Target, a transposase from Bacillus (possibly a single domain of it): MKNHTRNSKGQLLQTNKKWSHLKQKQSETVSNWLREAYIEKIKVHNRRVKPREHEDVLEKVMSKIYDREIWIPDYEVEKYYKGKINKWYNKHISLEEKNDKKEQI

Starting binder, a nanobody numbered sequentially along its chain: QVQLQESGGGLVQAGGSLRLSCAASAAIFSRYIMGWYRQAPGKERAAAAAADPGGHSRAADSVKGRFTISRDNAKNTVYLQMNSLKPEDTAVYYCAAHPPFSPLIDYWGQGTQVTVSS

The target site combines an N-terminal stretch, from H4 to N16, with a largely helical region, from L58 to E78, that includes a loop around W71. The starting binder's CDR2 lies against target Y66 and W71, while its CDR3 reaches both Q14 and the surface around D74. Its framework meets target H4, L12 and E69.

Every structure and outcome here is a computer's prediction, and none is a laboratory measurement. Each variant is built on the running best and compared with it, and edits always refer to the binder.

## Variant 1

Can R58K/S102F be regarded as beneficial for engagement of the target?

Prediction: No, it is highly detrimental.

Binder R58 in CDR2 rests on target Y66 and W71, and S102 in CDR3 makes a backbone hydrogen bond to target Q14. The variant has no reliable bound arrangement. Lysine lacks arginine's flat surface for meeting rings, and phenylalanine may crowd the loop, so either could be responsible.

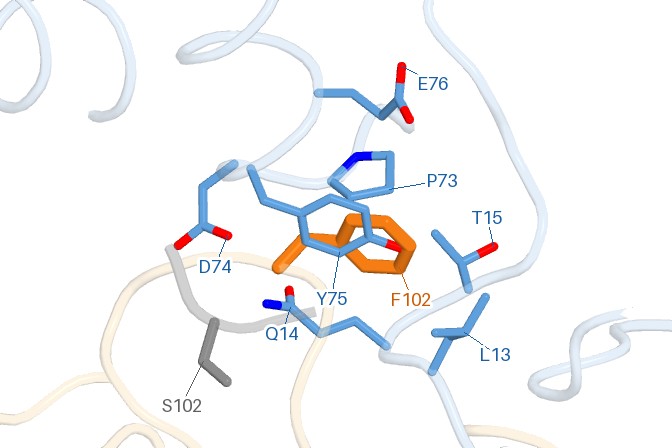
S102F, overlaid on the earlier pose near target Q14, D74 and Y75, with the old side chain gray, the new one orange and target residues blue. The close-ups each come from a single predicted structure, whose polar contacts are dashed; the discussion ignores those that don't recur across predictions.

## Variant 2

Is G54S/R58M a gain-of-affinity pair of substitutions?

Prediction: Yes, affinity improves.

Position 54 in CDR2 makes no lasting contact with either side chain. M58 keeps arginine's place on target Y66 and W71, and its flexible, nonpolar side chain plausibly suits these rings. Binder D52 also settles against target Y66 and R45 against target H4, though H56 loses its hydrogen bond to target S63. Neither edit is isolated, and both are carried forward.

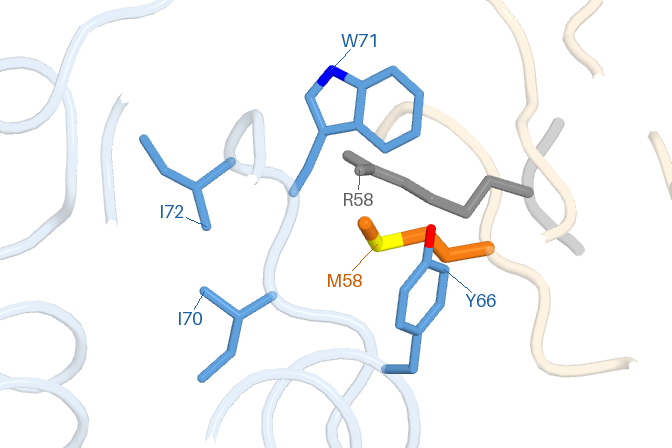
R58M beside target Y66, I70, W71 and I72.

## Variant 3

Claim: the P100V/F101L variant and the running best bind the target about equally. True or false?

Prediction: False; the variant binds far worse.

In CDR3, P100 only grazes target D74, but F101 lies against target L58, M62, D74 and E78, with a backbone hydrogen bond to D74. The variant finds no dependable pose. Leucine may cover this surface poorly, and losing proline may loosen the loop.

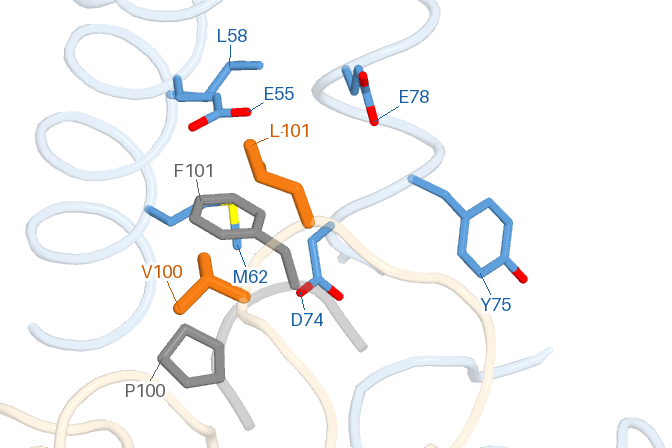
P100V/F101L with target L58, M62, D74 and E78.

## Variant 4

What is the expected binding outcome of I33Y/F101Y/L104V?

Prediction: Probably greatly diminished binding.

Y33 in CDR1 presses on target Y66 and D74, which isoleucine only brushes, and Y101 keeps phenylalanine's partners. However, the shorter V104 in CDR3 holds target Q11 and loses L13. Framework Y37 and R45 also lose hydrogen bonds to target Q14 and H4. A weaker grip on the N-terminal stretch may outweigh the added packing.

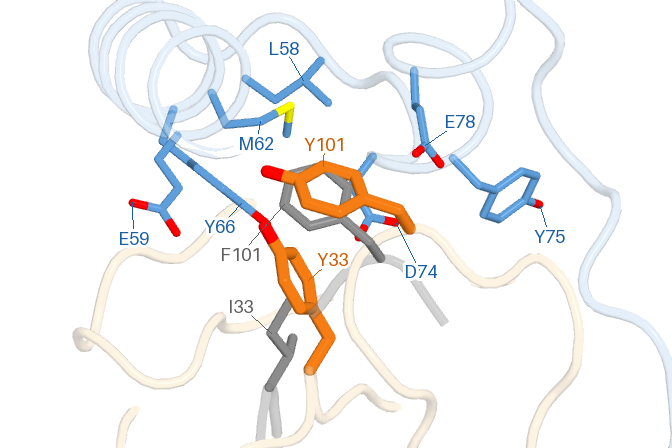
I33Y/F101Y with target L58, M62, Y66, D74 and E78.

## Variant 5

Up, down, or flat: binding after D52N/L104P?

Prediction: Down.

N52 in CDR2 stays against target Y66, whereas P104 gives up leucine's contacts with target Q11 and L13. The binder shifts, losing hydrogen bonds from S102 and P103 to target Q14 and from R45 to target H4. Proline restricts the backbone and may bend CDR3 away from this stretch.

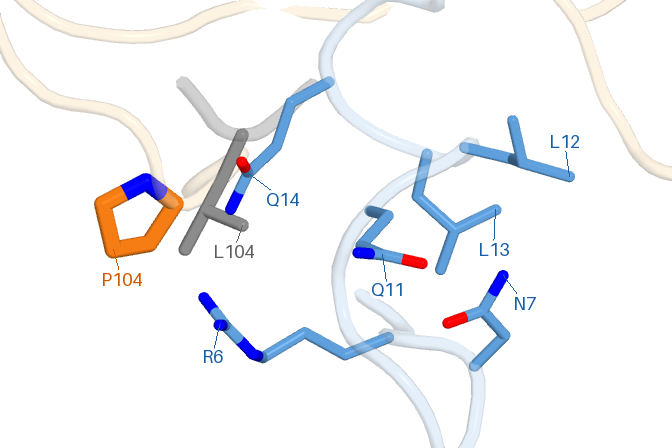
L104P near target Q11, L12, L13 and Q14.

## Variant 6

Can F101L/P103I be regarded as beneficial for engagement of the target?

Prediction: No, it is strongly detrimental.

Besides removing the ring at 101, this replaces P103, which rests on target Y75 and shares a backbone-to-backbone hydrogen bond with target Q14. No convincing complex emerges. Proline may hold CDR3 in a shape that reaches both residues, although F101L confounds that reading.

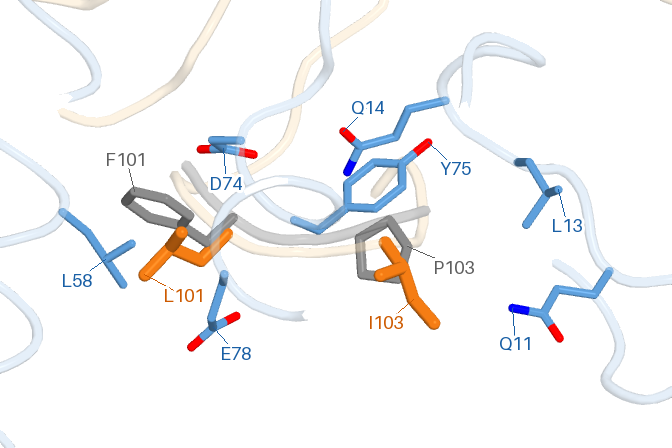
F101L/P103I with target Q14, L58, D74, Y75 and E78.

## Variant 7

Is S57D/I105V a gain-of-affinity pair?

Prediction: No, it reduces affinity sharply.

D57 in CDR2 loses serine's faint contact with target Y66. In CDR3, I105 lies against target Q14, but V105 only skims target T5, G10 and Q11. The binder moves, Y37 lets go of target Q14, and R45 loses its hydrogen bond to target H4. The longer isoleucine may help keep this region aligned.

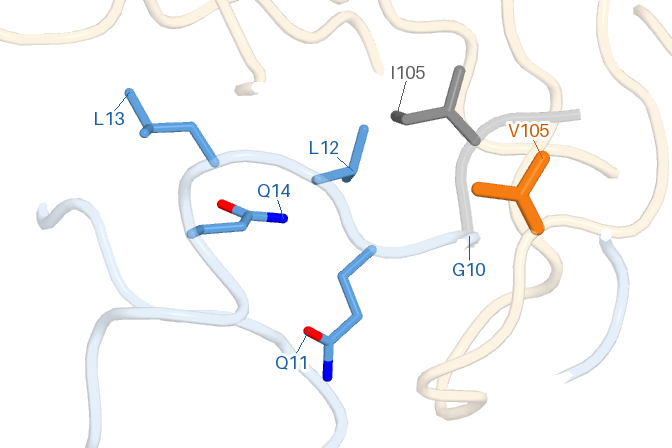
I105V alongside the target stretch from G10 to Q14.

## Variant 8

Claim: the D52E/S102D variant and the running best bind about equally. True or false?

Prediction: False; the variant binds worse.

E52 still meets target Y66, and D102 keeps the backbone hydrogen bond to target Q14, so the contacts do not explain the decline. One possibility is that the added negative charge is unwelcome in a loop close to target D74 and E78.

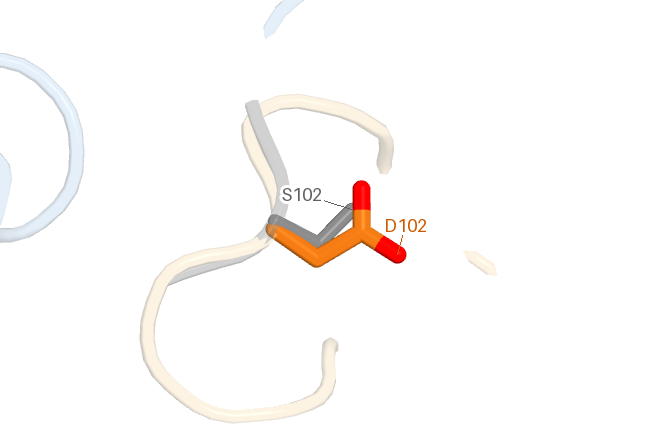
S102D, with no target residue near enough to be drawn.

## Variant 9

What is the expected binding outcome of F101V/P103Q/L104I?

Prediction: Probably much weaker binding.

All three original CDR3 residues engage the target: F101 around L58 and M62, P103 at Q14 and Y75, and L104 at Q11 and L13. The variant cannot be placed with confidence. Losing both the aromatic ring and the rigid proline may be too much for the loop.

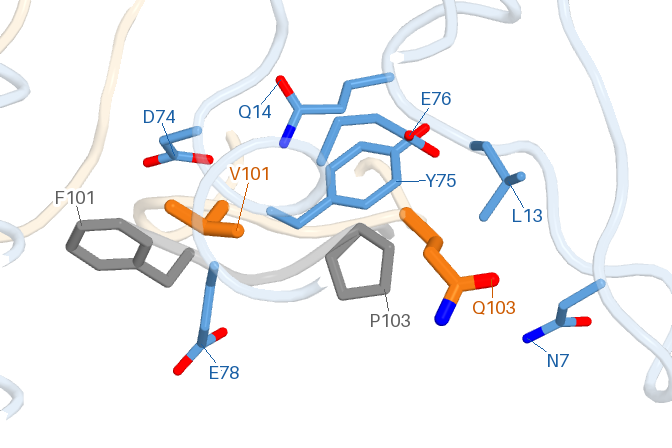
F101V/P103Q, overlaid on the earlier pose near target Q14, D74, Y75 and E78.

## Variant 10

Up, down, or flat: binding after P100V/L104P?

Prediction: Down, by a large margin.

This removes a proline beside target D74 and introduces one where leucine meets target Q11 and L13. The binder's position becomes uncertain even with F101 intact, which suggests that CDR3's shape matters along with its side chains.

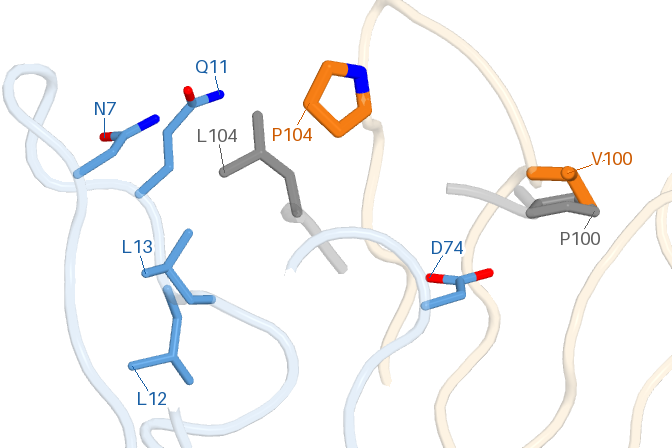
P100V/L104P, overlaid on the earlier pose near target Q11, L13 and D74.

## Variant 11

Can A59I/P100K be regarded as beneficial for engagement of the target?

Prediction: No, it is detrimental.

I59 in CDR2, like alanine, scarcely reaches target W71. K100 approaches the acidic target residues E59 and D74 but forms no salt bridge, and binder D52 comes off target Y66. The loop may be giving up proline's rigidity for little in return.

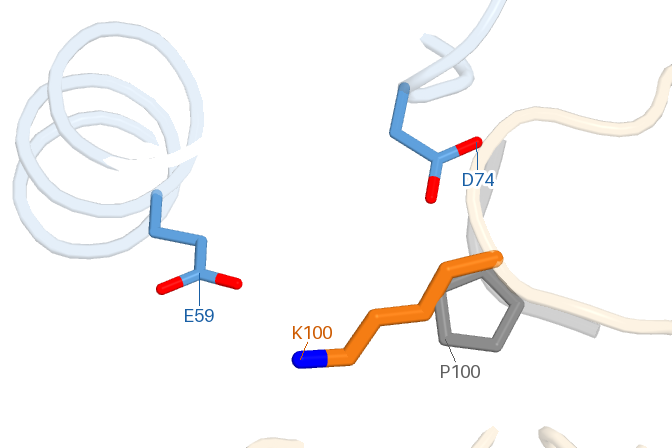
P100K near target E59 and D74.

## Variant 12

Is S57I/F101N a gain-of-affinity pair?

Prediction: No, affinity falls steeply.

Binder S57 has only a glancing contact with target Y66, whereas F101 covers target L58 and M62. No trustworthy pose remains. Small, polar asparagine is a poor match for those nonpolar residues and is the likelier cause, though I57 may contribute.

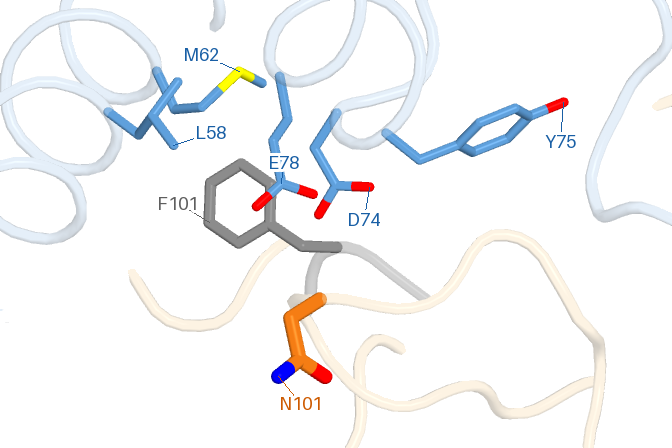
F101N, overlaid on the earlier pose near target L58, M62, D74 and E78.

## Variant 13

Claim: the F101G/I105P variant and the running best bind about equally. True or false?

Prediction: False; the variant binds much worse.

Glycine removes the side chain that meets target L58 and M62, while proline replaces the isoleucine against target Q14. The complex is no longer well defined, plausibly because CDR3 is altered where it holds each half of the site.

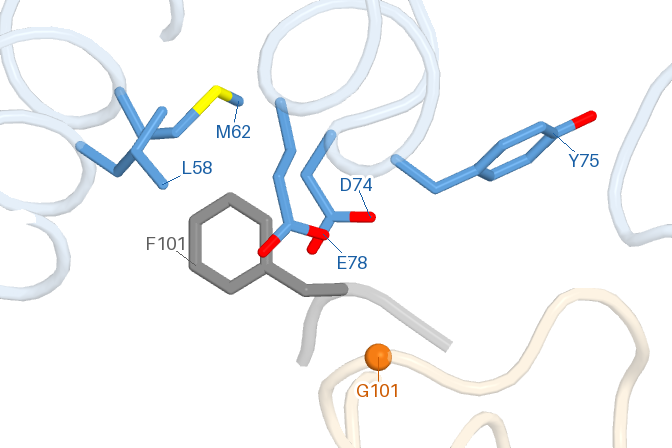
F101G, overlaid on the earlier pose near target L58, M62, Y75 and E78.

## Variant 14

What is the expected binding outcome of F29L/H98R?

Prediction: Probably improved binding.

Position 29 in CDR1 has no persistent contact before or after. In CDR3, H98 packs and hydrogen-bonds with target Q14, whereas the longer, positive R98 forms a salt bridge with target D74 and lies against Y75. Binder K64 gains packing on target E69, while S102 loses its bond to target Q14. The salt bridge is a plausible source of the gain, though untested alone. Both edits join the running best.

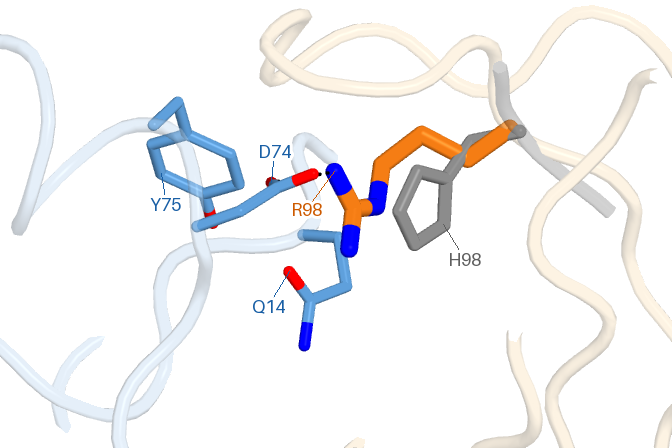
H98R with target Q14, D74 and Y75.

## Variant 15

Up, down, or flat: binding after I33V/A59T?

Prediction: Flat.

Binder position 33 still just brushes target D74, and position 59 target W71. Binder A50 loses its packing on that tryptophan at no evident cost. Modest changes at these marginal contacts seem tolerated, and the running best stays as it is.

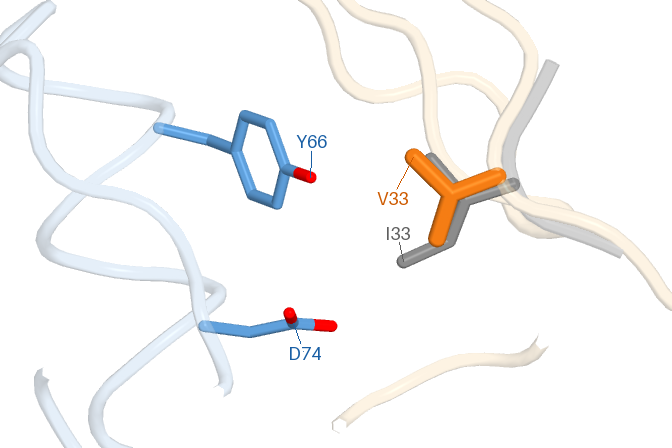
I33V near target Y66 and D74.

## Variant 16

Can F101V/S102T be regarded as beneficial for engagement of the target?

Prediction: No, it is detrimental.

V101 keeps the backbone hydrogen bond to target D74 and the contact with E78, but no longer reaches L58 or M62. T102 only grazes target D74 and Y75. A pose survives without the ring here, so the lost nonpolar packing probably weakens the interface without abolishing it.

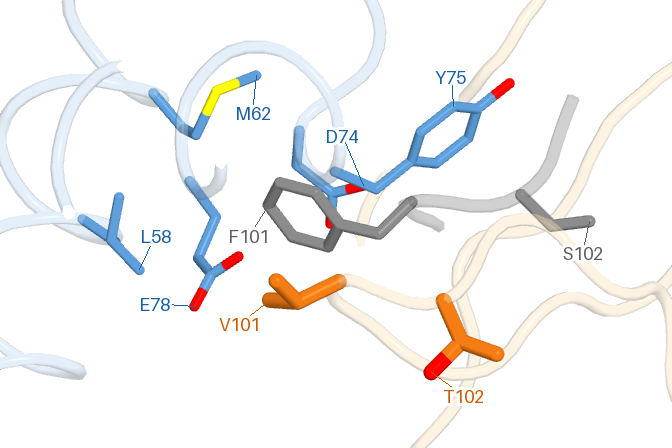
F101V/S102T with target L58, M62, D74, Y75 and E78.

## Variant 17

Is R98Y/F101Y a gain-of-affinity pair?

Prediction: No, it reduces affinity greatly.

Uncharged Y98 turns to target Q14, giving up the salt bridge with D74 and the packing on Y75. Y101 loses target M62, perhaps because its hydroxyl fits poorly in this setting. Binder M58 gains contact with target E69 and S102 regains its bond to target Q14, but these apparently cannot compensate.

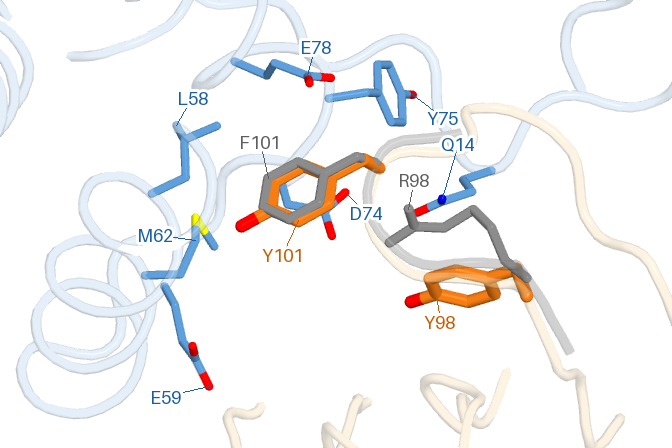
R98Y/F101Y with target Q14, M62, D74 and Y75.

## Variant 18

Claim: the I33V/H56R/L104E variant and the running best bind about equally. True or false?

Prediction: False; the variant binds better.

R56 in CDR2 keeps histidine's packing on target Y66 and adds a salt bridge with target E59. E104 stays against target L13 and adds a hydrogen bond to N7. Both seem to use a long side chain to preserve packing while reaching a polar partner. V33 remains marginal at target D74, so the other two are the likelier contributors. All three edits are kept.

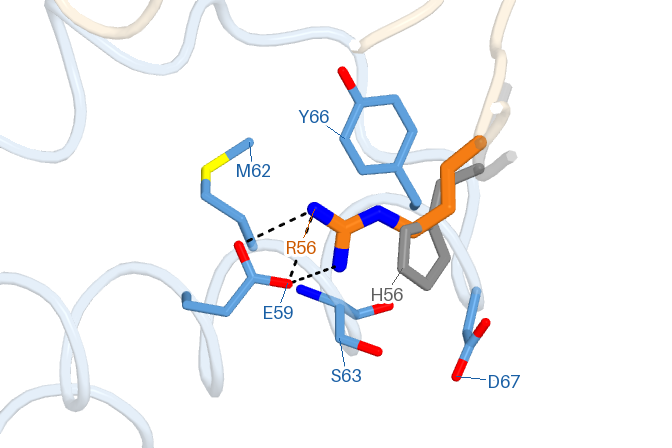
H56R with target E59, M62, S63 and Y66.

## What the target wants

The overall best is variant 18, which carries F29L/I33V/G54S/H56R/R58M/H98R/L104E. Its modelled interface is confident, and it is predicted to bind far better than the start.

Final sequence: QVQLQESGGGLVQAGGSLRLSCAASAAILSRYVMGWYRQAPGKERAAAAAADPSGRSMAADSVKGRFTISRDNAKNTVYLQMNSLKPEDTAVYYCAARPPFSPEIDYWGQGTQVTVSS

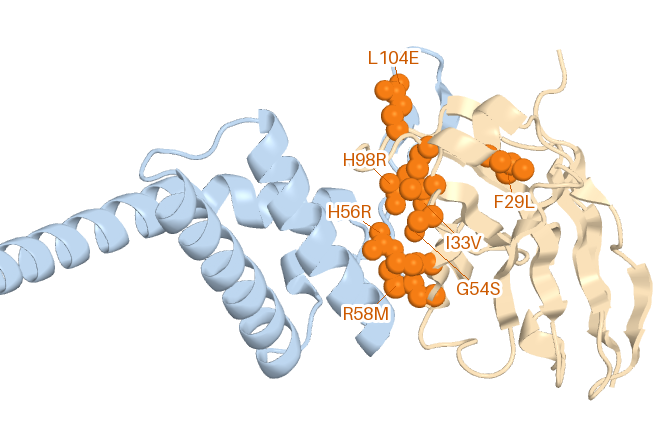
The final complex, with the target pale blue, the binder pale orange and side chains that differ from the start as orange spheres.

The predictions favor phenylalanine at binder position 101, covering target L58 and M62 beside D74 and E78. Every variant replacing it fares worse, although each carries other edits too. They also favor arginines at 56 and 98, each pairing with a target acid (E59 or D74) while resting on a target tyrosine (Y66 or Y75), and methionine at 58 against target Y66 and W71.

Along the target's N-terminal stretch, they favor glutamate at binder position 104, reaching N7 while keeping L13. Isoleucine at 105 and framework Y37, E44, R45 and W108 appear worth preserving, as do the prolines at 100 and 103.

The predictions argue against smaller or more polar residues at 101, new prolines at 104 or 105, and bulk or negative charge at 102. Since edits always come in combination, these preferences remain inferences.